Interviewer: The target is cytochrome c from Bacteroidota.

Target sequence: MTRNTCIFLLTSLFMMAGVAESCKETPYTQGKILYENFCENCHMRDGSGLEGLIPPLAGADFLKHNPEKIPCIIRKGLNEPIVVNGQTYDQEMSAVPNLSDFEITNVINYINSAWGNDYGYVKLEDVRRALEACPLYE

Starting nanobody, numbered sequentially along the chain: QVQLVESGGGLVQAGGSLRLSCVVSGSVSNFIFMGWYRQAPGKQRELVAAIAENDKTHYVDSVKGRFTISKDNAKKTVYLQMNSLKPEDTADYFCNLLLNMSKPDNVWGQGTQVTVSS

Backbone model:
Amino acid sequence: MTRNTCIFLLTSLFMMAGVAESCKETPYTQGKILYENFCENCHMRDGSGLEGLIPPLAGADFLKHNPEKIPCIIRKGLNEPIVVNGQTYDQEMSAVPNLSDFEITNVINYINSAWGNDYGYVKLEDVRRALEACPLYE
Amino acid sequence: QVQLVESGGGLVQAGGSLRLSCVVSGSVSNFIFMGWYRQAPGKQRELVAAIAENDKTHYVDSVKGRFTISKDNAKKTVYLQMNSLKPEDTADYFCNLLLNMSKPDNVWGQGTQVTVSS
């Protein structure tokens, strides 16, 4: 179990806890590593993307409203335009190769909870179900 | 395997110009999404400019209006025209595919050094 940073605030005089409000991002530590290795080069460390070219993942209405589409986009890429936060993005996204269903689940859950996102938890079984539909995203 | 060869760097005085070239060879997808990156001594490599297959471009704020990225798909070559150079632009410059899917599999060229004297 690895603590991430959700440090706060606890400016309490006691400070002797020494443990900030350590975040319970331990289940998503592997997801963060996967993001850094496979996604960060394009979507940036802060999930901001590149305006006009690469959609953001941070604060992204598309991700919040289309959770069922995300596993296939990761596995197979995206070759059609999408609208994110009112902007059209039509640059194709290549498939992210060599991620297992479990790894895809972990990286999605990291994204869904990073940078102030609150898109919800995604179950492995839901990811697998979505991936069975992937031929549609060729 | 993708290979990347940067060239065109050199020493230039502030206010000068340089044109960098990046030749991409090997197995590249039909969808080329290229970027120029730079790395100053002791700093992390950072994106400078990007160009999509459909020629849409992106620039970081510090180079907007001064740098222009372009490409020649037939030659598999990406260019960075750098005008109004500042000492802060001094760095090793690298090109790469933005859609490279794995850091462990991400291959970089040797880069080309740009030095801007004040």

All structures and binding effects discussed here are predicted by computation rather than measured.

What happens with Phe31→Lys in the nanobody's CDR1 and His58→Val in CDR2?

Designer: Predicted binding is about the same. Neither version can be placed reliably on the target, so there are no contacts to interpret. The starting sequence remains the working design.

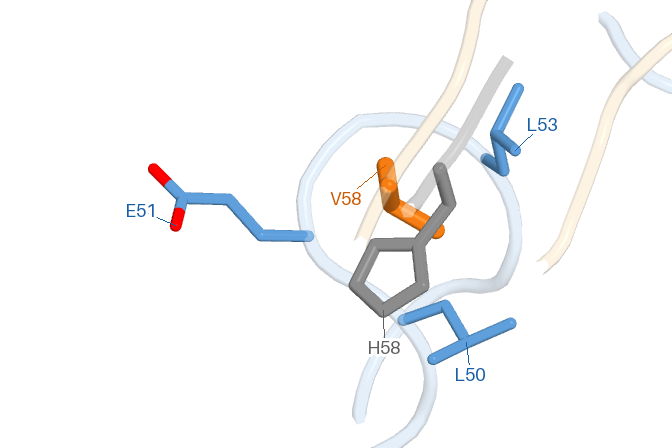
His58→Val beside target Leu50, Glu51 and Leu53, with the old side chain gray, the new one orange and target residues blue. These views use one predicted model apiece and draw its polar contacts as dashes; the text goes by what most predictions agree on, which may be fewer bonds.

Interviewer: What about Glu53→Tyr in CDR2 with Leu99→Phe in CDR3?

Designer: Predicted affinity decreases. Both substitutions introduce aromatic rings, but with no dependable binding geometry before or after, the cause is unclear. Neither is kept.

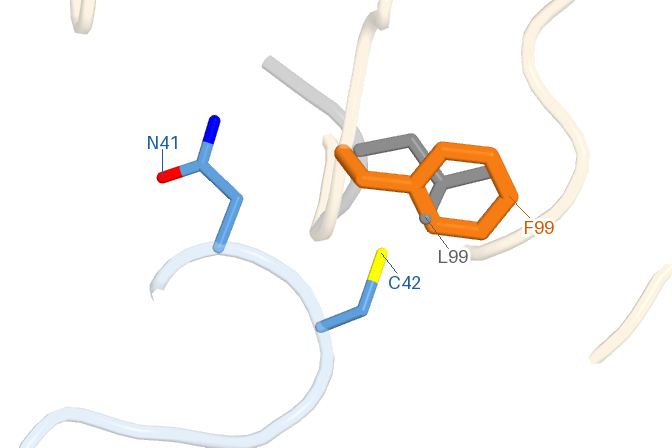
Leu99→Phe near target Asn41 and Cys42, with the old binder laid onto the new pose.

Interviewer: And Phe33→Gln in CDR1 with Asn54→Gln in CDR2?

Designer: This design is expected to be a weaker binder, so both are dropped. It trades a hydrophobic ring for a polar amide and lengthens another amide side chain, but its placement is too uncertain to say which matters.

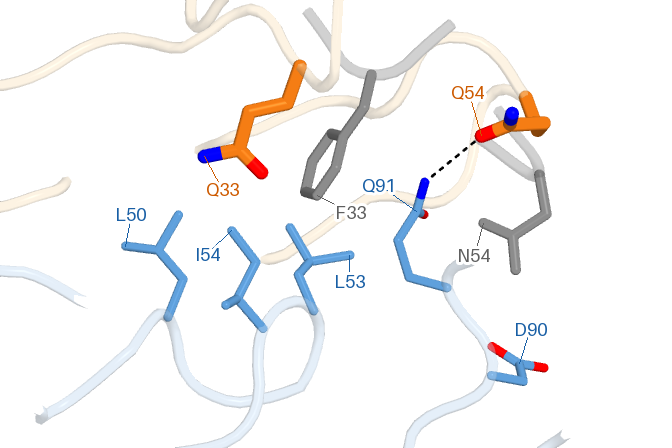
Phe33→Gln and Asn54→Gln with target Leu50, Leu53, Ile54, Asp90 and Gln91.

Interviewer: How does Met101→Ser in CDR3 fare?

Designer: Predicted affinity increases, and this becomes the working design. The nanobody now has a credible position on the target, where Ser101 only grazes target Ser94. So slight a contact hardly explains the gain. Possibly the longer methionine keeps the loop from settling against the surface.

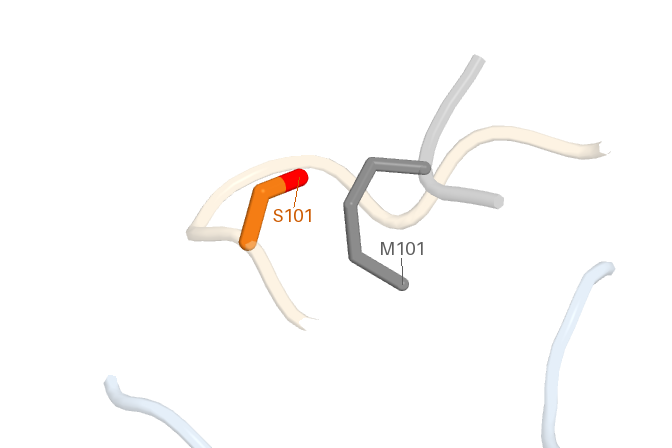
Met101→Ser, with the old binder laid onto the new pose and no target residue close enough to draw.

Interviewer: What do Thr57→Ile and His58→Leu do in CDR2?

Designer: Predicted binding is far weaker, and both are rejected. In the working design, Thr57 brushes target Leu53, while His58 rests against target Leu50, Glu51 and Leu53 and hydrogen-bonds to the Glu51 backbone. The variant has no reliable placement. Leucine lacks histidine's ring and polar atoms, which may matter, though the substitutions cannot be separated.

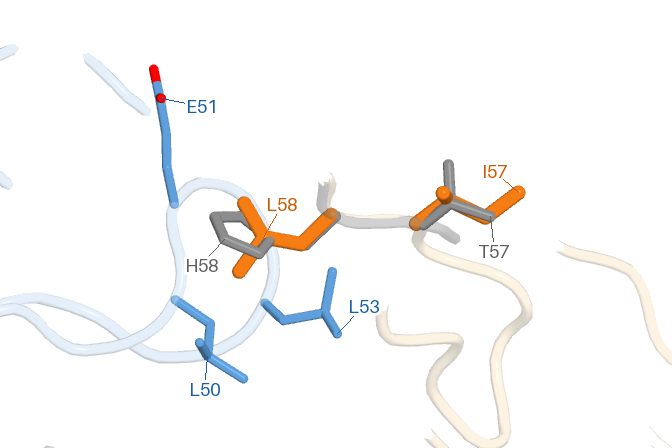
His58→Leu and Thr57→Ile, laid onto the earlier pose beside target Leu50, Glu51 and Leu53.

Interviewer: Suppose Thr57→Leu comes with Asn106→Asp in CDR3?

Designer: The nanobody is predicted to bind more weakly, and its position again becomes uncertain. Asn106 hydrogen-bonds to target Asn41, and aspartate would replace its amide donor with a negative charge. That could be the cost, or the change at 57 could be. Neither carries forward.

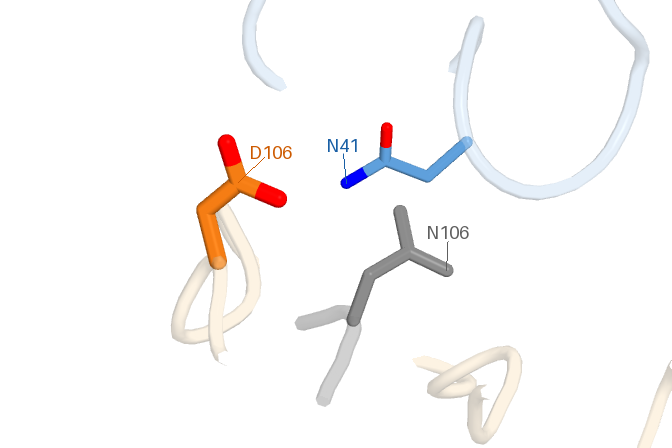
Asn106→Asp, laid onto the earlier pose beside target Asn41.

Interviewer: What about Lys56→Arg in CDR2 and Pro104→Asn in CDR3?

Designer: Predicted affinity is essentially unchanged, so the working design stands. Arginine preserves lysine's salt bridge to target Asp90, suggesting that either positive side chain serves. Pro104 lies against target Cys42 and makes a backbone hydrogen bond to target Asn41, whereas asparagine only skims Asn41, at no evident net cost.

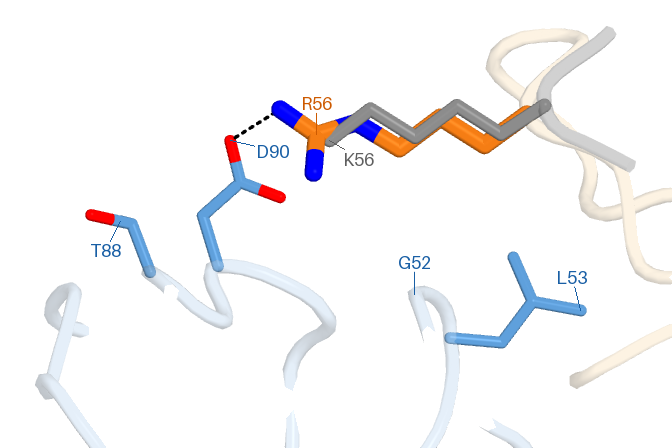
Lys56→Arg with target Gly52, Leu53, Thr88 and Asp90.

Interviewer: And His58→Tyr together with Asn100→Ser in CDR3?

Designer: This design is predicted to bind more tightly, and both are kept. Tyr58 still covers target Leu50 and Glu51, without histidine's Leu53 contact or hydrogen bond. Ser100 replaces a hydrogen bond to target Ser94 with a glancing touch. Elsewhere, binder Lys64 gains a salt bridge to target Glu51, although binder Asp61 brings a like charge near it. The broader ring or the new bridge may help, but neither substitution is isolated.

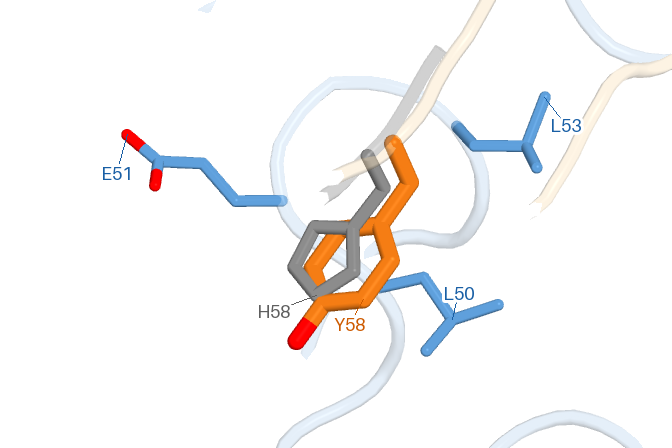
His58→Tyr beside target Leu50, Glu51 and Leu53.

Interviewer: What does Tyr58→Ser do alone?

Designer: Predicted affinity decreases, so tyrosine stays. Serine contacts target Leu50 and Leu53 and hydrogen-bonds to the Glu51 backbone, while binder Lys56 gains contact with target Leu53. Apparently these do not make up for a broad ring lying across target Leu50 and Glu51.

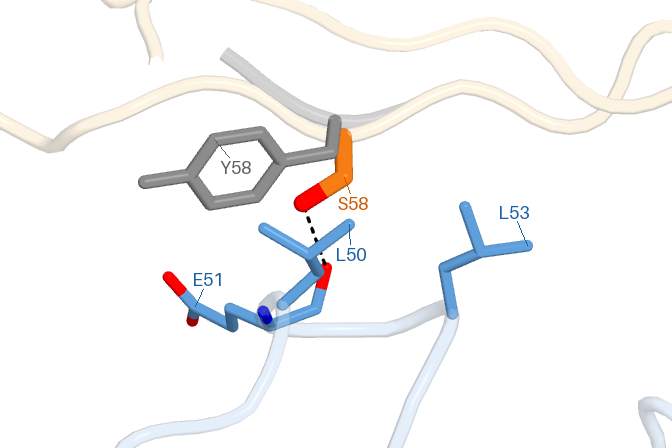
Tyr58→Ser beside target Leu50, Glu51 and Leu53.

Interviewer: How about Phe31→Tyr in CDR1 with Leu98→Ile in CDR3?

Designer: Predicted binding is stronger, and both join the working design. Neither ring at 31 touches the target consistently. Leu98 sits against target Asn41, while isoleucine only brushes Asn41 and Cys42. The benefit may be indirect: binder Phe33 now meets target Cys42, and binder Ser101 and Lys103 hydrogen-bond to the backbones of target Phe38 and Glu36, respectively. Both charge interactions with target Glu51 disappear.

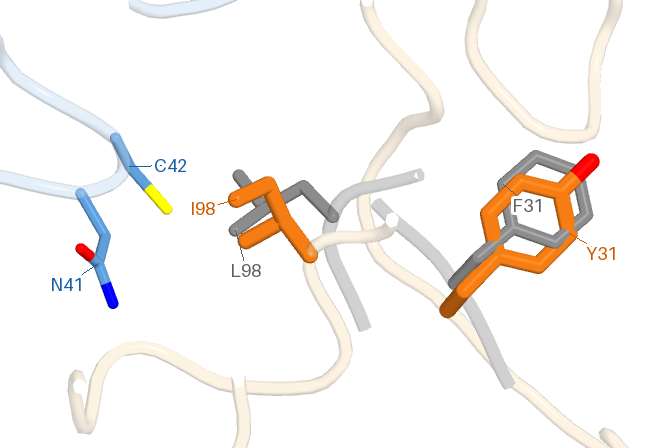
Leu98→Ile and Phe31→Tyr, with target Asn41 and Cys42.

Interviewer: What follows from Ile98→Asn?

Designer: Predicted affinity holds about level. Asparagine turns a light contact into hydrogen bonds with the backbone and side chain of target Asn41, which binder Asp105 also engages. However, binder Phe33 leaves target Cys42, and binder Lys103 leaves target Glu36. Gains and losses seem to cancel, and Ile98 stays.

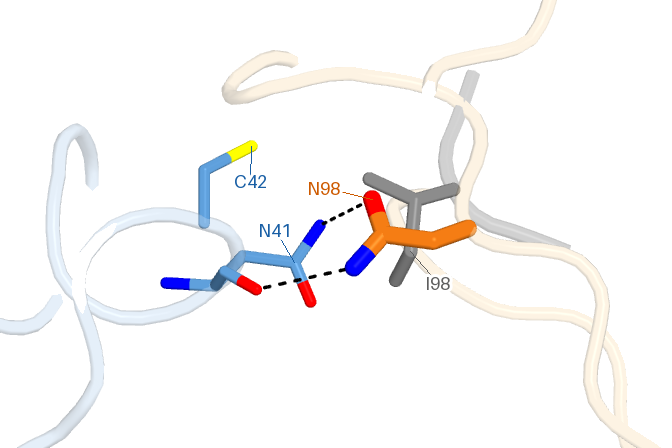
Ile98→Asn beside target Asn41 and Cys42.

Interviewer: And Tyr58→Asp?

Designer: That is expected to be a much weaker binder, and it is discarded. The ring that covers target Leu50 and Glu51 is gone, and no trustworthy arrangement remains. A carboxylate probably suits neither neighbor, since it offers leucine little hydrophobic surface and repels glutamate.

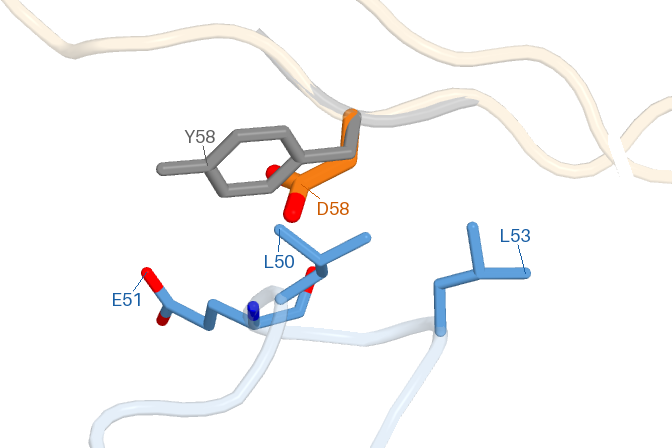
Tyr58→Asp, laid onto the earlier pose beside target Leu50, Glu51 and Leu53.

Interviewer: What if the reversions Tyr58→His and Ser100→Asn accompany Ser102→Glu in CDR3?

Designer: Predicted affinity decreases sharply, and none is kept. His58 and Asn100 recover their hydrogen bonds to target Glu51 and Ser94. Ser102 contacts target Phe38 and bonds through its backbone to target Asn41, whereas glutamate instead reaches target Pro97 and Asn98. Binder Ser101 and Lys103 also lose their bonds to the target backbone. The larger, charged residue may displace the loop, though the reversions could contribute.

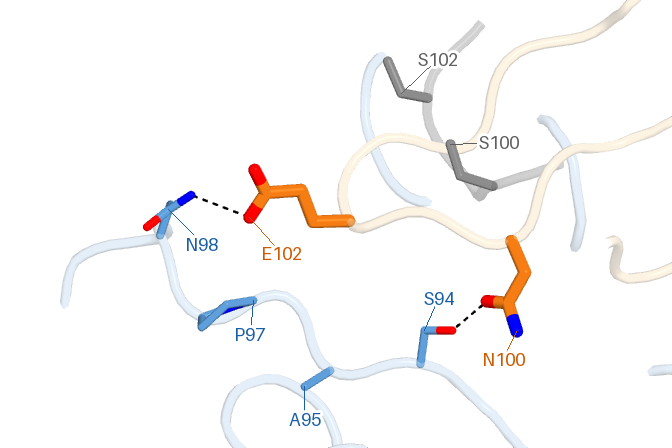
Ser102→Glu and Ser100→Asn near target Ser94, Ala95, Pro97 and Asn98, with the old binder laid onto the new pose.

Interviewer: How does Asn54→Ser in CDR2 combine with Ile98→Asn?

Designer: Predicted binding hardly changes, and the working design stays as it is. Asn54 has no persistent contact, and serine just reaches target Gln91. Binder Asn98 again hydrogen-bonds to target Asn41, but binder Phe33 loses target Cys42, and binder Ser101 and Lys103 lose their bonds to the target backbone. It looks like another even trade.

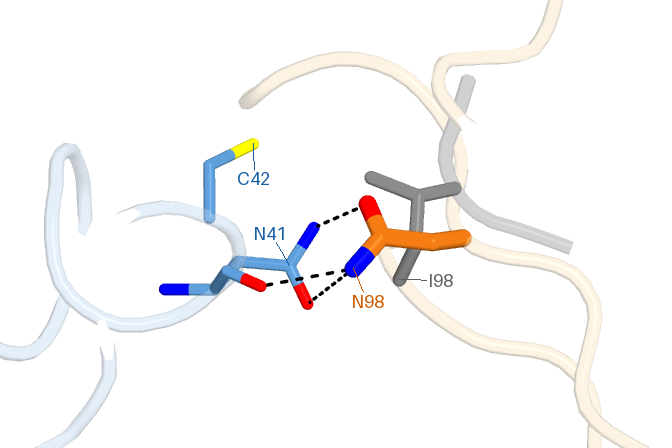
Ile98→Asn with target Asn41 and Cys42.

Interviewer: What about Ala50→Thr and Tyr58→Phe in CDR2, plus Ser101→Arg?

Designer: The design is predicted to bind far more weakly and cannot be placed with confidence, so all are rejected. Binder Ala50 lightly touches target Leu50 and Leu53, where threonine might crowd. Phenylalanine removes the hydroxyl from the ring beside target Glu51. Arginine puts bulk where Ser101 bonds to target Phe38 and Asn41. A need for a small residue at 101 would fit the methionine result, but the blame cannot be assigned.

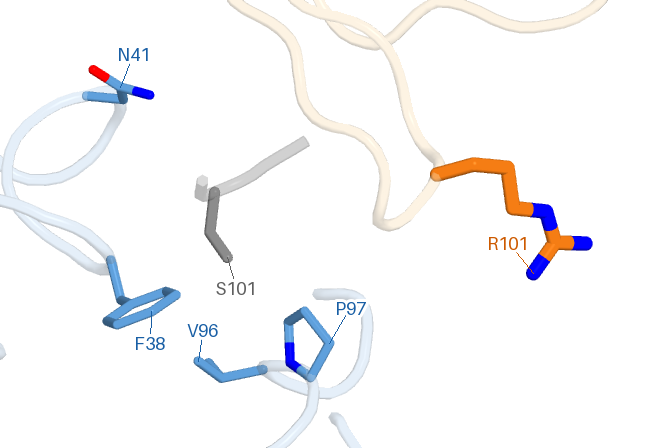
Ser101→Arg, laid onto the earlier pose near target Phe38, Asn41, Val96 and Pro97.

Interviewer: And Glu53→Gln with Ile98→Asn and Pro104→Gly?

Designer: Predicted affinity increases greatly, making this the working design. Binder Asn98 hydrogen-bonds to the backbone and side chain of target Asn41, and the Ser100 backbone also bonds to that residue. Binder Ser101 gains contact with target Cys42, Phe33 shifts from target Cys42 to Ile54, and Lys103 releases target Glu36.

Binder positions 53 and 104 make no lasting contact before or after, yet Ile98→Asn alone is neutral, so at least one of them appears to matter. Glycine may let the loop flex into a better fit, or glutamine may help by removing negative charge near a site with several acidic residues.

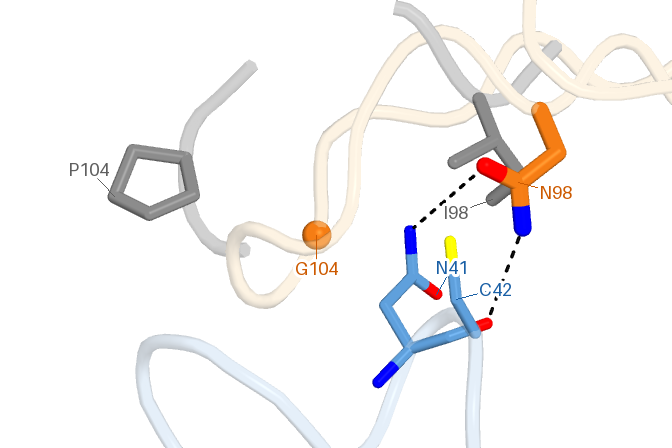
Ile98→Asn and Pro104→Gly with target Asn41 and Cys42.

Interviewer: What do Asn98→Gln and Asp105→Thr do in CDR3?

Designer: Predicted binding is weaker, and neither is adopted. Gln98 leans against target Asn41 and Cys42 without asparagine's hydrogen bonds, and Thr105 loses aspartate's faint contact with Asn41. Binder Ser100 and Asn106 also stop bonding to Asn41, and Phe33 leaves target Ile54. Glutamine's extra methylene may misalign the amide, although threonine could share responsibility.

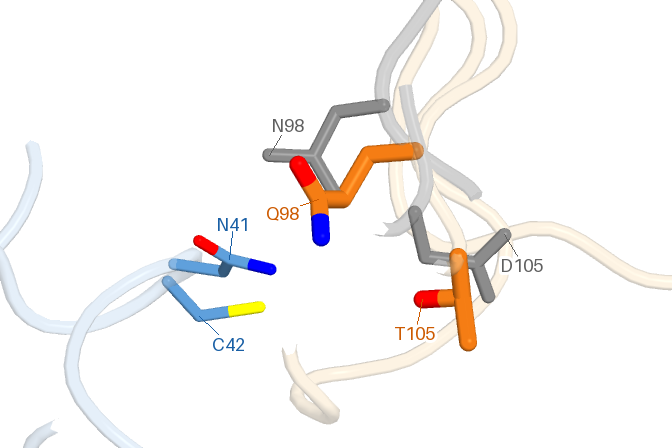
Asn98→Gln and Asp105→Thr with target Asn41 and Cys42.

Interviewer: Which design is best overall?

Designer: The one carrying Phe31→Tyr, Glu53→Gln, His58→Tyr, Leu98→Asn, Asn100→Ser, Met101→Ser and Pro104→Gly. It is expected to be a far stronger binder than the start, and its interface is predicted with confidence.

Its sequence is: QVQLVESGGGLVQAGGSLRLSCVVSGSVSNYIFMGWYRQAPGKQRELVAAIAQNDKTYYVDSVKGRFTISKDNAKKTVYLQMNSLKPEDTADYFCNLNLSSSKGDNVWGQGTQVTVSS

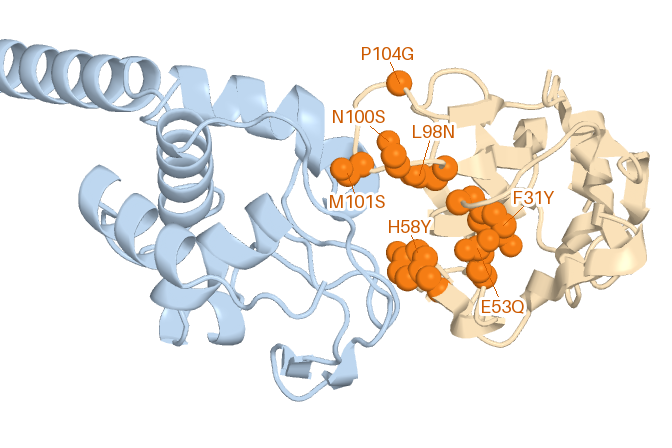
The whole final complex, with the target pale blue, the binder pale orange and side chains that differ from the start as orange spheres.

Interviewer: What does this target want from a binder?

Designer: The predictions favor compact, polar CDR3 residues around target Asn41. Binder Asn98 and Asn106 hydrogen-bond to it, as do the backbones of Ser100 and Ser102. Binder Ser101 bonds to the backbone of target Phe38 and contacts Cys42, while Lys103 pairs backbone to backbone with target Asn37. The advantage of Asn98 appears only alongside binder Gln53 and Gly104.

They also favor covering the hydrophobic patch of target Leu50, Leu53 and Ile54, here with binder Phe33, Leu47, Ala52 and Tyr58. At 58, tyrosine is preferred to a small or acidic side chain. Binder Ile32 adds contact with target Cys42 and a backbone hydrogen bond to target Gln91. Positive side chains at binder 56 and 64 complement target Asp90 and Glu51.

The clearest things to avoid in the binder are aspartate or serine at 58 and methionine at 101. Arginine at 101, glutamate at 102, glutamine at 98 and aspartate at 106 also look unfavorable, though that evidence comes from combined substitutions. Overall, the predictions favor new hydrogen bonds only when the surrounding loop and packing can accommodate them.